Biochemist: The target is a DUF930 domain-containing protein from an unclassified Methylobacterium: MEQRCDARAGGEVSRQHPGLQADKVIAYALADPQEHGTEVVAPGAVVRSRGRWFRLSFRCRTTPDGLGIVAFEHTLGPEIRGWDMSKLYRGD

The starting binder is a nanobody, numbered sequentially along its chain: QVQLVESGGGLVQAGGSLRLSCAASGSIFSSSLVGWYRQAPGKQRELVAAITSRRRTHYADSVKGRFTLSRDNAKNTVYLQMNSLKPEDTAVYYCNVPGSADYWGQGTQVTVSS

Folding the sequences together gives this model.
């Protein structure tokens, strides 16, 4: 469920934000996501584009089997400076 | 809005130790990454160490092996244990969570004498 939501988040960021090419989303980077049934709420996600990291929040609802996405919303935040996200989440 | 209060600074001789505390008000602290930063006079603020909600830690190369981060989520507190202190560790130390980058408290002064 979370992995499908993360993939969708990357695609939506790339599609909706000219100049970004999202190649990694970490839903739990800045705060733990909340899962409620078929919905994932990720208030502290991050997205990487061309070696730069940006704050991301998203809400993602899946089908009961977790294979489809029924609803998806996101908000792209400012670039993260002063944090080395790659070192913090090496091996994720 | 999360309020963060740093404490535990002081004057210490080189080779000594200090333990800094970062206490938070608000319910989001235990699920959030917390970072410690420092700023020496005339220098830019730099990341010293960070601890994730899942207790993964990151340390700047200059402090690795000497500083240890931990968190006590029941007390909404993050601790920075600083050992083998050097004069170059002298700075004001701040804790911060991502997303509150515009809100830096007063910090806690650490002074390491030679």
């Amino acid at each position: 469920m979370e992995q499908r939501c993360d993939a969708r988040a990357g695609g939506e960021v790339s599609r909706q934000h000219p100049g970004l090419q999202a190649d990694k989303v970490i839903a739990y980077a800045l705060a733990d996501p909340q899962e409620h049934g078929t919905e994932v709420v990720a208030p502290g996600a991050v997205v990487r584009s061309r070696g730069r990291w940006f704050r991301l929040s998203f809400r993602c609802r899946t089908t009961p089997d977790g294979l489809g996405i029924v609803a998806f919303e996101h908000t792209l935040g400012p670039e993260i400076r002063g944090w080395d996200m790659s070192k913090l989440y090496r091996g994720d | 809005q999360v309020q963060l209060v740093e404490s535990g600074g002081g004057l210490v001789q080189a080779g000594g130790s200090l333990r800094l505390s970062c206490a938070a008000s608000g319910s989001i602290f235990s699920s959030s990454l917390v970072g410690w930063y420092r700023q020496a006079p005339g220098k830019q603020r730099e990341l010293v160490a960070a601890i994730t909600s899942r207790r993964r830690t990151h340390y700047a190369d200059s402090v690795k092996g000497r500083f240890t981060l931990s968190r006590d989520n029941a007390k909404n507190t993050v601790y920075l244990q600083m050992n083998s202190l050097k004069p170059e560790d002298t700075a004001v130390y701040y804790c911060n969570v991502p997303g509150s980058a515009d809100y830096w408290g007063q910090g806690t002064q650490v002074t390491v004498s030679s």

How does it sit on the target?

Structural biologist: It has no reliably modelled position. All structures and binding effects here are computed, not measured. Each round is compared with the baseline, the best design so far.

Biochemist: First is L33Q in CDR1, where the leucine has no defined contacts. Is the variant predicted to be a stronger binder or a weaker one?

Structural biologist: A weaker one, so we keep the leucine. The placement stays uncertain, leaving no contacts to explain why.

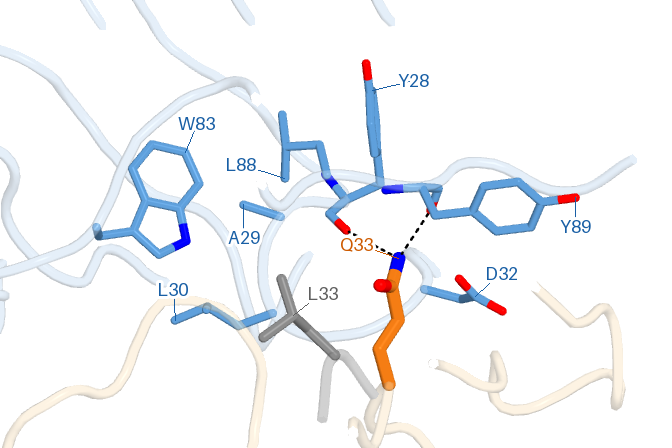
L33Q near target Leu30 and Trp83, with the old side chain gray, the new one orange and target residues blue. Each close-up shows one of several predicted models, with close polar atoms joined by dashes; the discussion ignores those that don't recur across predictions.

Biochemist: P98E changes a CDR3 proline, also without known partners. Your verdict: tighter, looser or the same?

Structural biologist: Looser, by prediction, and still without a settled position. Losing proline's rigidity may matter, but that is conjecture.

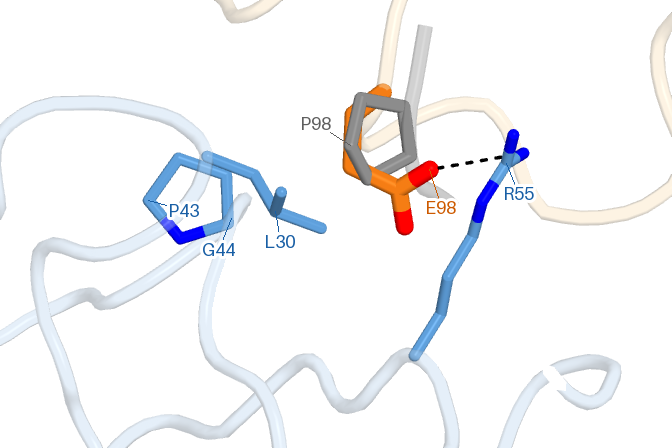
P98E near target Leu30 and Arg55, with the old binder laid onto the new pose.

Biochemist: R54F+H58A replaces two CDR2 residues, neither with established contacts. Does it damage predicted binding?

Structural biologist: It doesn't; binding improves, and this becomes the baseline. A credible pose appears, with binder Phe54 against target Tyr28 and binder Ala58 against target Leu88. Nonpolar side chains plausibly suit these partners, though neither mutation can take sole credit.

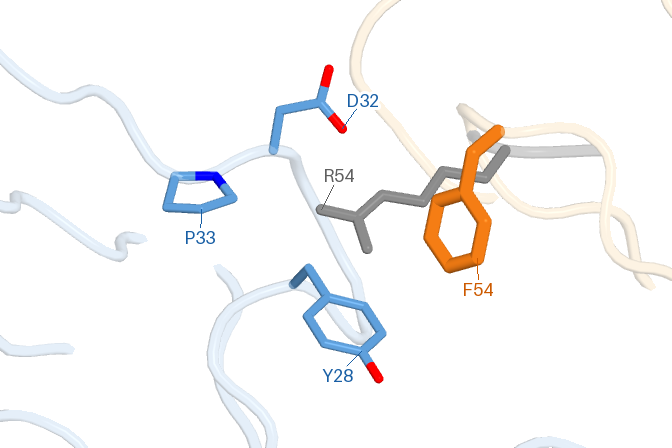
R54F beside target Tyr28, Asp32 and Pro33.

Biochemist: Next is P98R+S100K in CDR3. Pro98 touches target Trp83 and makes a backbone hydrogen bond to target Arg55, while Ser100 grazes target Pro43. What is the impact?

Structural biologist: Strongly negative in the prediction, and the pose becomes unreliable. Two added positive charges near target Arg55 could be repelled, or the loop may need its proline.

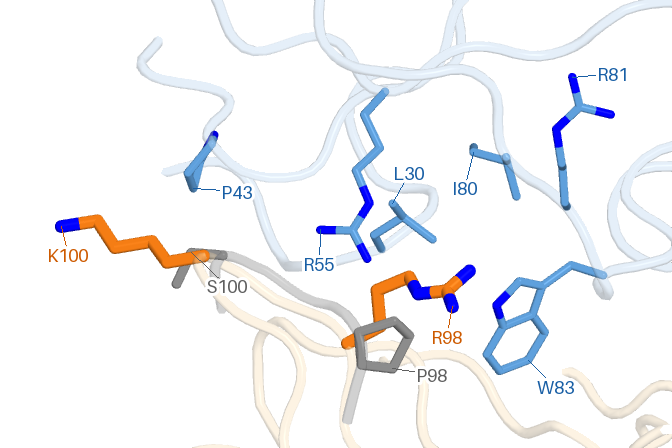
P98R+S100K near target Pro43, Arg55 and Trp83, with the variant laid onto the earlier pose.

Biochemist: Ser53 in CDR2 hydrogen-bonds to target Asp32. Does S53T weaken or strengthen the modelled association?

Structural biologist: It weakens it, and the binder can no longer be placed with confidence. Threonine keeps the hydroxyl, but its extra methyl may crowd the site or turn that hydroxyl away.

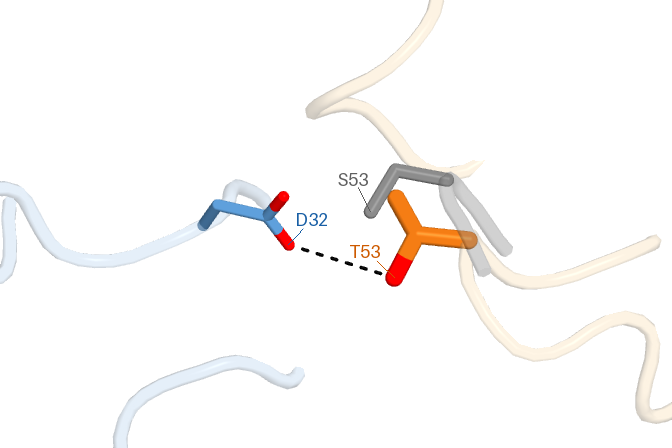
S53T beside target Asp32.

Biochemist: Ser32 in CDR1 only brushes target Leu30 and Ala31. Should we expect a stronger or weaker binder from S32H?

Structural biologist: A stronger one, and it carries forward. The histidine rests on target Ala31. Binder Phe54 also gains target Tyr89, and binder Pro98 gains target Leu30. The ring probably fills space that serine left open, helping the neighbouring loops settle.

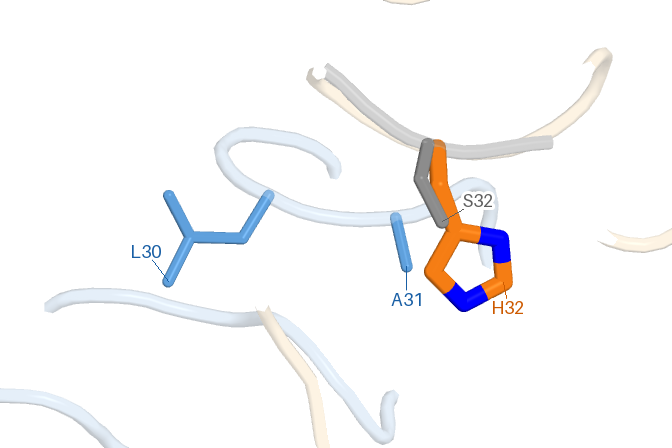
S32H beside target Leu30 and Ala31.

Biochemist: In CDR1, Ser30 skims target Asp32, while Ser31 lies against it and shares a backbone hydrogen bond with it. What is the verdict on S30E+S31I?

Structural biologist: Much looser predicted binding, with no dependable pose. Glutamate may repel that aspartate, and isoleucine may be too bulky beside it. Their effects can't be separated.

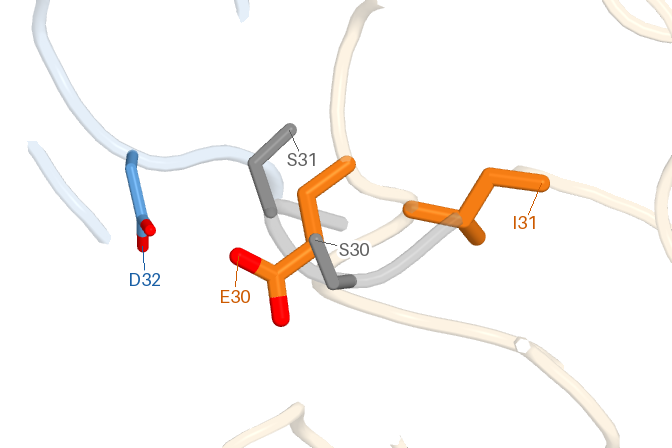
S30E+S31I near target Asp32, with the variant laid onto the earlier pose.

Biochemist: S31T+L33A changes that same Ser31 along with Leu33, which touches target Leu30 and Trp83 and bonds backbone to backbone with Leu30. Does binding suffer?

Structural biologist: No, it is predicted to improve, giving a new baseline. Thr31 keeps serine's contacts, and Ala33 keeps those with target Leu30 but loses Trp83. Binder Arg56 trades contact with target Leu88 for a hydrogen bond to the Tyr89 backbone, and binder Lys64 is no longer close to the like-charged target Lys87. The gain may come from this adjustment, but I can't assign it to either mutation.

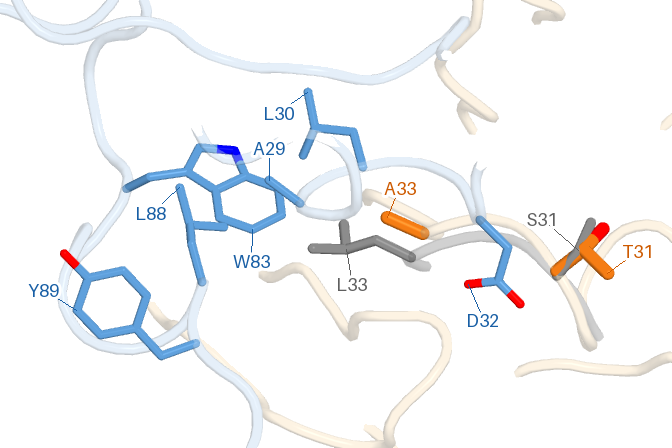
S31T+L33A near target Leu30, Asp32 and Trp83.

Biochemist: The backbone of Gly99 in CDR3 hydrogen-bonds to target Arg55. How would you describe the impact of G99D?

Structural biologist: Very negative, according to the prediction, with no trustworthy pose left. Aspartate beside arginine sounds attractive, but the loop may depend on glycine's small size or backbone freedom.

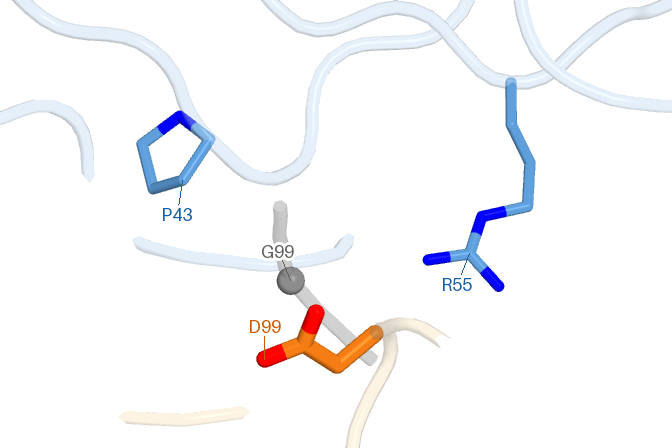
G99D near target Pro43 and Arg55, with the variant laid onto the earlier pose.

Biochemist: F54Y+G99D pairs that mutation with a change at Phe54, which nestles among target Tyr28, Leu88, Tyr89 and Arg90. Is the association weakened or strengthened?

Structural biologist: Greatly weakened in the model. Of those partners Tyr54 keeps only Tyr28. Asp99 hardly reaches target Arg55, and binder Asp102 loses its salt bridge to that arginine. Binder Arg56 moves from target Tyr89 back to Leu88, and binder Lys64 again approaches target Lys87. G99D fares badly alone, so tyrosine's share is unclear.

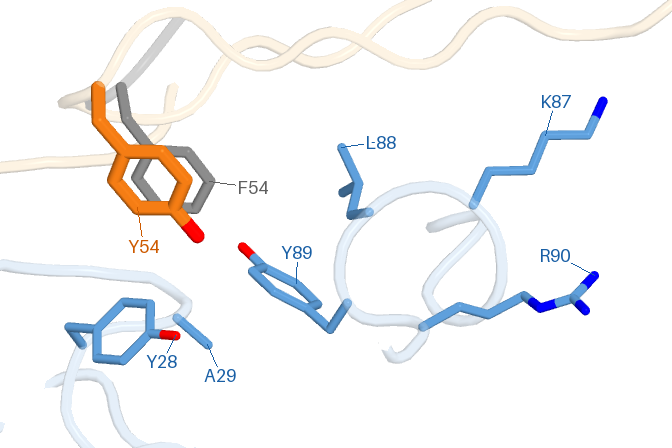
F54Y among target Tyr28, Leu88, Tyr89 and Arg90.

Biochemist: Ala50 in CDR2 sits against target Trp83. Does A50R give a stronger or weaker binder?

Structural biologist: A far weaker one is predicted, and its placement is uncertain. A long, charged side chain probably can't fit where a methyl meets the tryptophan.

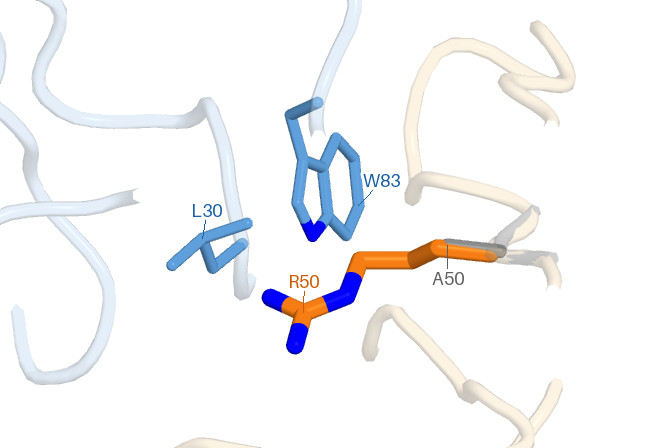
A50R near target Leu30 and Trp83, with the variant laid onto the earlier pose.

Biochemist: Pro98 now leans on target Leu30. Tighter, looser or the same with P98L?

Structural biologist: Far looser, as modelled. Leucine still touches target Leu30, but the binder shifts. Its Phe54 loses target Leu88 and Arg90, and its Arg56 loses the bond to target Tyr89. New contacts, including a salt bridge from binder Asp61 to target Lys87, don't compensate. Since even a nonpolar replacement fares badly, proline probably helps shape the loop.

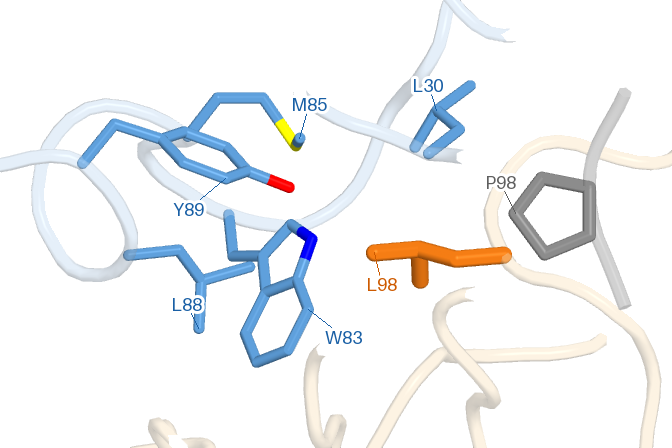
P98L near target Leu30 and Trp83, with the old binder laid onto the new pose.

Biochemist: G99L returns to the glycine whose backbone bonds to target Arg55. Does it harm binding?

Structural biologist: It does; predicted binding suffers. Leucine reaches target Pro43 and Gly44, and the backbone bond to target Arg55 passes to binder Pro98. But that proline loses target Leu30, and binder Asp102 loses its salt bridge. Accommodating a side chain seems to disturb the loop.

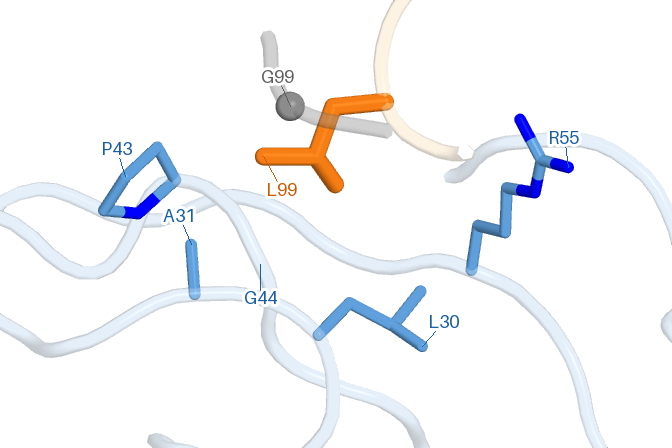
G99L beside target Pro43, Gly44 and Arg55.

Biochemist: Now A33L+A58L. Ala33 touches and backbone-bonds to target Leu30, and Ala58 currently touches target Lys87. What impact do you expect?

Structural biologist: A positive one, and the pair joins the baseline. Both leucines keep those contacts and reach target Trp83, although binder Ala50 loses touch with it. Larger nonpolar side chains likely cover the tryptophan better. Restoring Leu33 also cautions against crediting alanine for the earlier gain.

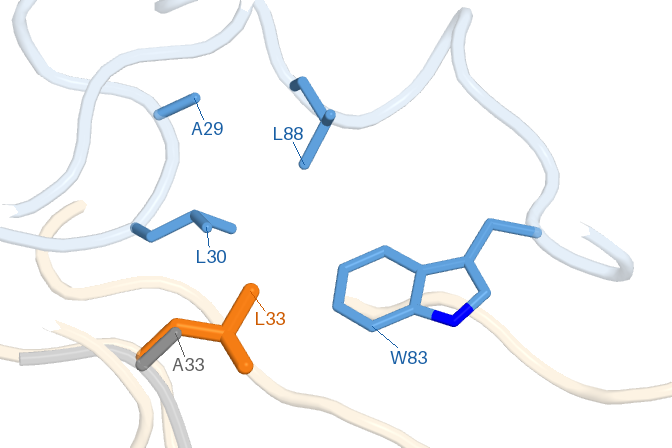
A33L beside target Leu30, Trp83 and Leu88.

Biochemist: F54R+L58H restores two starting residues. Phe54 contacts target Tyr28, Leu88, Tyr89 and Arg90, and Leu58 contacts target Trp83 and Lys87. Does this weaken or strengthen the association?

Structural biologist: It weakens it sharply in the prediction. Arg54 finds no lasting partner, His58 lies against target Asp84 instead, and binder Ala50 regains target Trp83. This supports nonpolar packing from CDR2, again without separating the two positions.

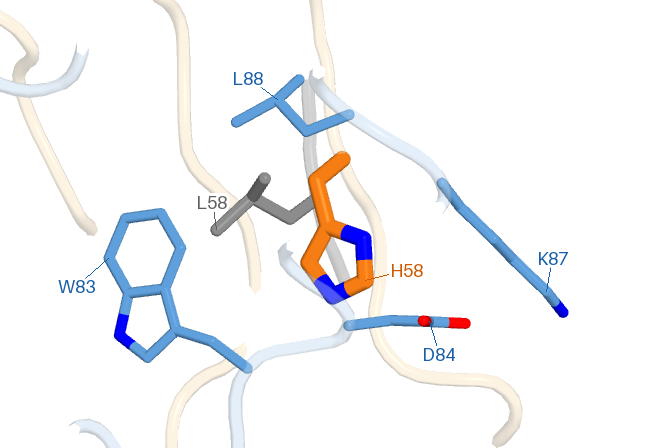
L58H near target Trp83, Asp84 and Lys87.

Biochemist: Ser100 makes only glancing contact with target Pro43. Is S100E a stronger or weaker binder?

Structural biologist: Stronger, by prediction, so it becomes the baseline. Glu100 forms a backbone-to-backbone hydrogen bond with target Pro43. Negative charge may suit the neighbourhood of target Arg55, but no new salt bridge appears, so the side chain's role could be indirect.

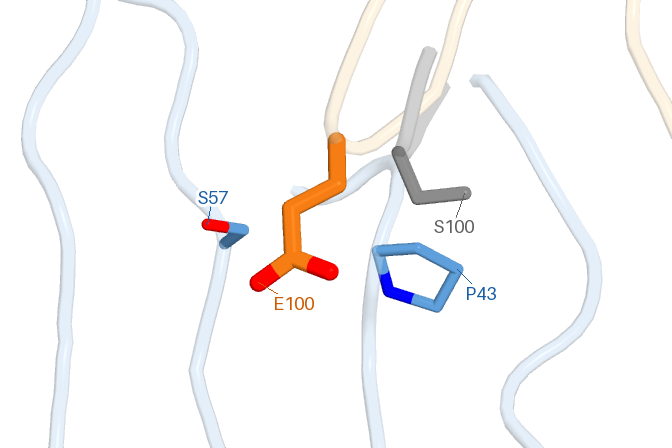
S100E beside target Pro43 and Ser57.

Biochemist: Thr52 in CDR2 lightly touches target Ala29, Lys87 and Leu88, and Asp102 in CDR3 forms the salt bridge with target Arg55. Your verdict on T52S+D102K?

Structural biologist: Much looser in the model, with a different pose. Ser52 just grazes target Asp32, and Lys102 has no stable partner. Reversing the charge opposite an arginine is the likelier cause, though it isn't tested alone.

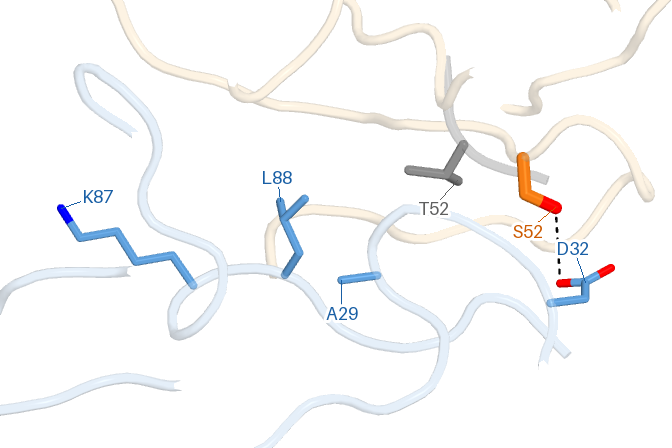
T52S near target Ala29, Asp32, Lys87 and Leu88.

Biochemist: G99T puts threonine at the glycine bonded to target Arg55. Does that damage binding?

Structural biologist: It does, the prediction says. The backbone bond survives, so the contacts don't explain the loss. With aspartate, leucine and threonine all unfavourable, I infer that the loop prefers glycine's flexibility or lack of bulk.

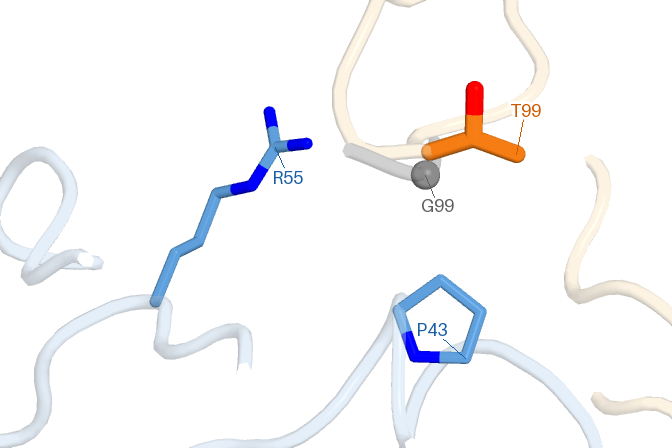
G99T beside target Pro43 and Arg55.

Biochemist: S30Y+P98E changes Ser30, at the edge of target Asp32, and Pro98, against target Leu30. What is the impact?

Structural biologist: Heavily negative, as computed, and the pose becomes doubtful. Every variant lacking Pro98 has fared worse, so losing it may be explanation enough. Tyrosine's effect is unknown.

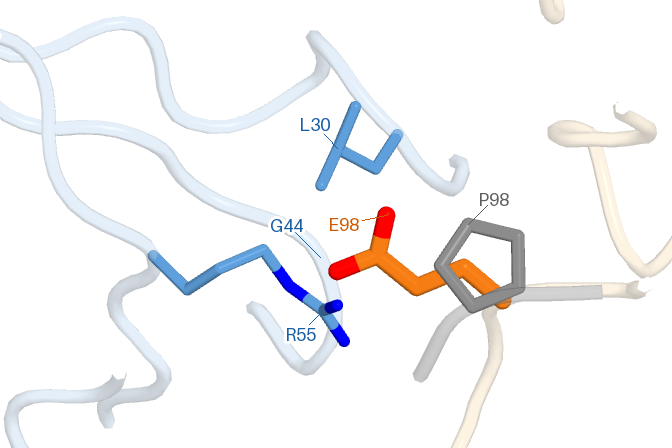
P98E near target Leu30 and Arg55, with the variant laid onto the earlier pose.

Biochemist: Which design comes out best overall?

Structural biologist: The baseline reached with S100E: QVQLVESGGGLVQAGGSLRLSCAASGSIFSTHLVGWYRQAPGKQRELVAAITSFRRTLYADSVKGRFTLSRDNAKNTVYLQMNSLKPEDTAVYYCNVPGEADYWGQGTQVTVSS

It carries S31T+S32H+R54F+H58L+S100E relative to the start. Its predicted binding is far better, and its interface is modelled with confidence.

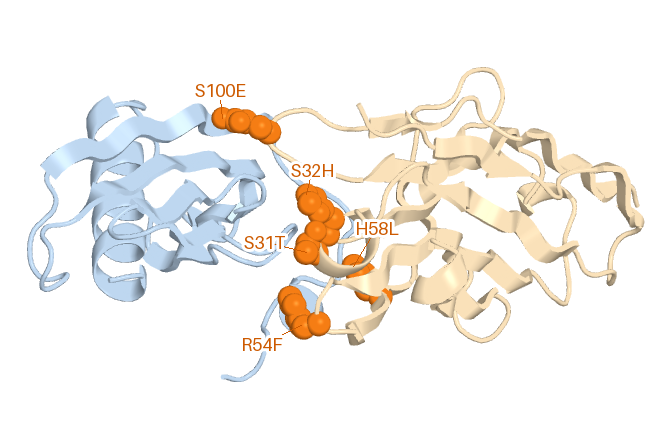
The final complex, with the target pale blue, the binder pale orange and side chains that differ from the start as orange spheres.

Biochemist: So what does this target want from a binder?

Structural biologist: The predictions favor nonpolar packing alongside backbone hydrogen bonds, mostly on the target's loops. In CDR1, Thr31 and Leu33 pair with the backbone of target Asp32 and Leu30, while His32 covers target Ala31. Leu33 and framework Leu47 meet target Trp83.

In CDR2, they favor a small residue at 50, serine at 53 to bond with target Asp32, and phenylalanine at 54 among target Tyr28, Leu88, Tyr89 and Arg90. Binder Leu58 rests on target Lys87, though its Trp83 contact is absent from the final model. Binder Arg56 bonds to the backbone of target Ser86 and Tyr89, despite the like charge of Lys87.

In CDR3, they favor Pro98 against target Leu30, Gly99 and Asp102 holding target Arg55, and Glu100 bonded through its backbone to target Pro43.

They argue against replacing Pro98 or Gly99, or enlarging residues 50 and 53. From paired mutations, and so less certainly, they also discourage positive charge in CDR3 near target Arg55, acidic or bulky CDR1 residues beside target Asp32, and giving up the nonpolar pair at binder positions 54 and 58.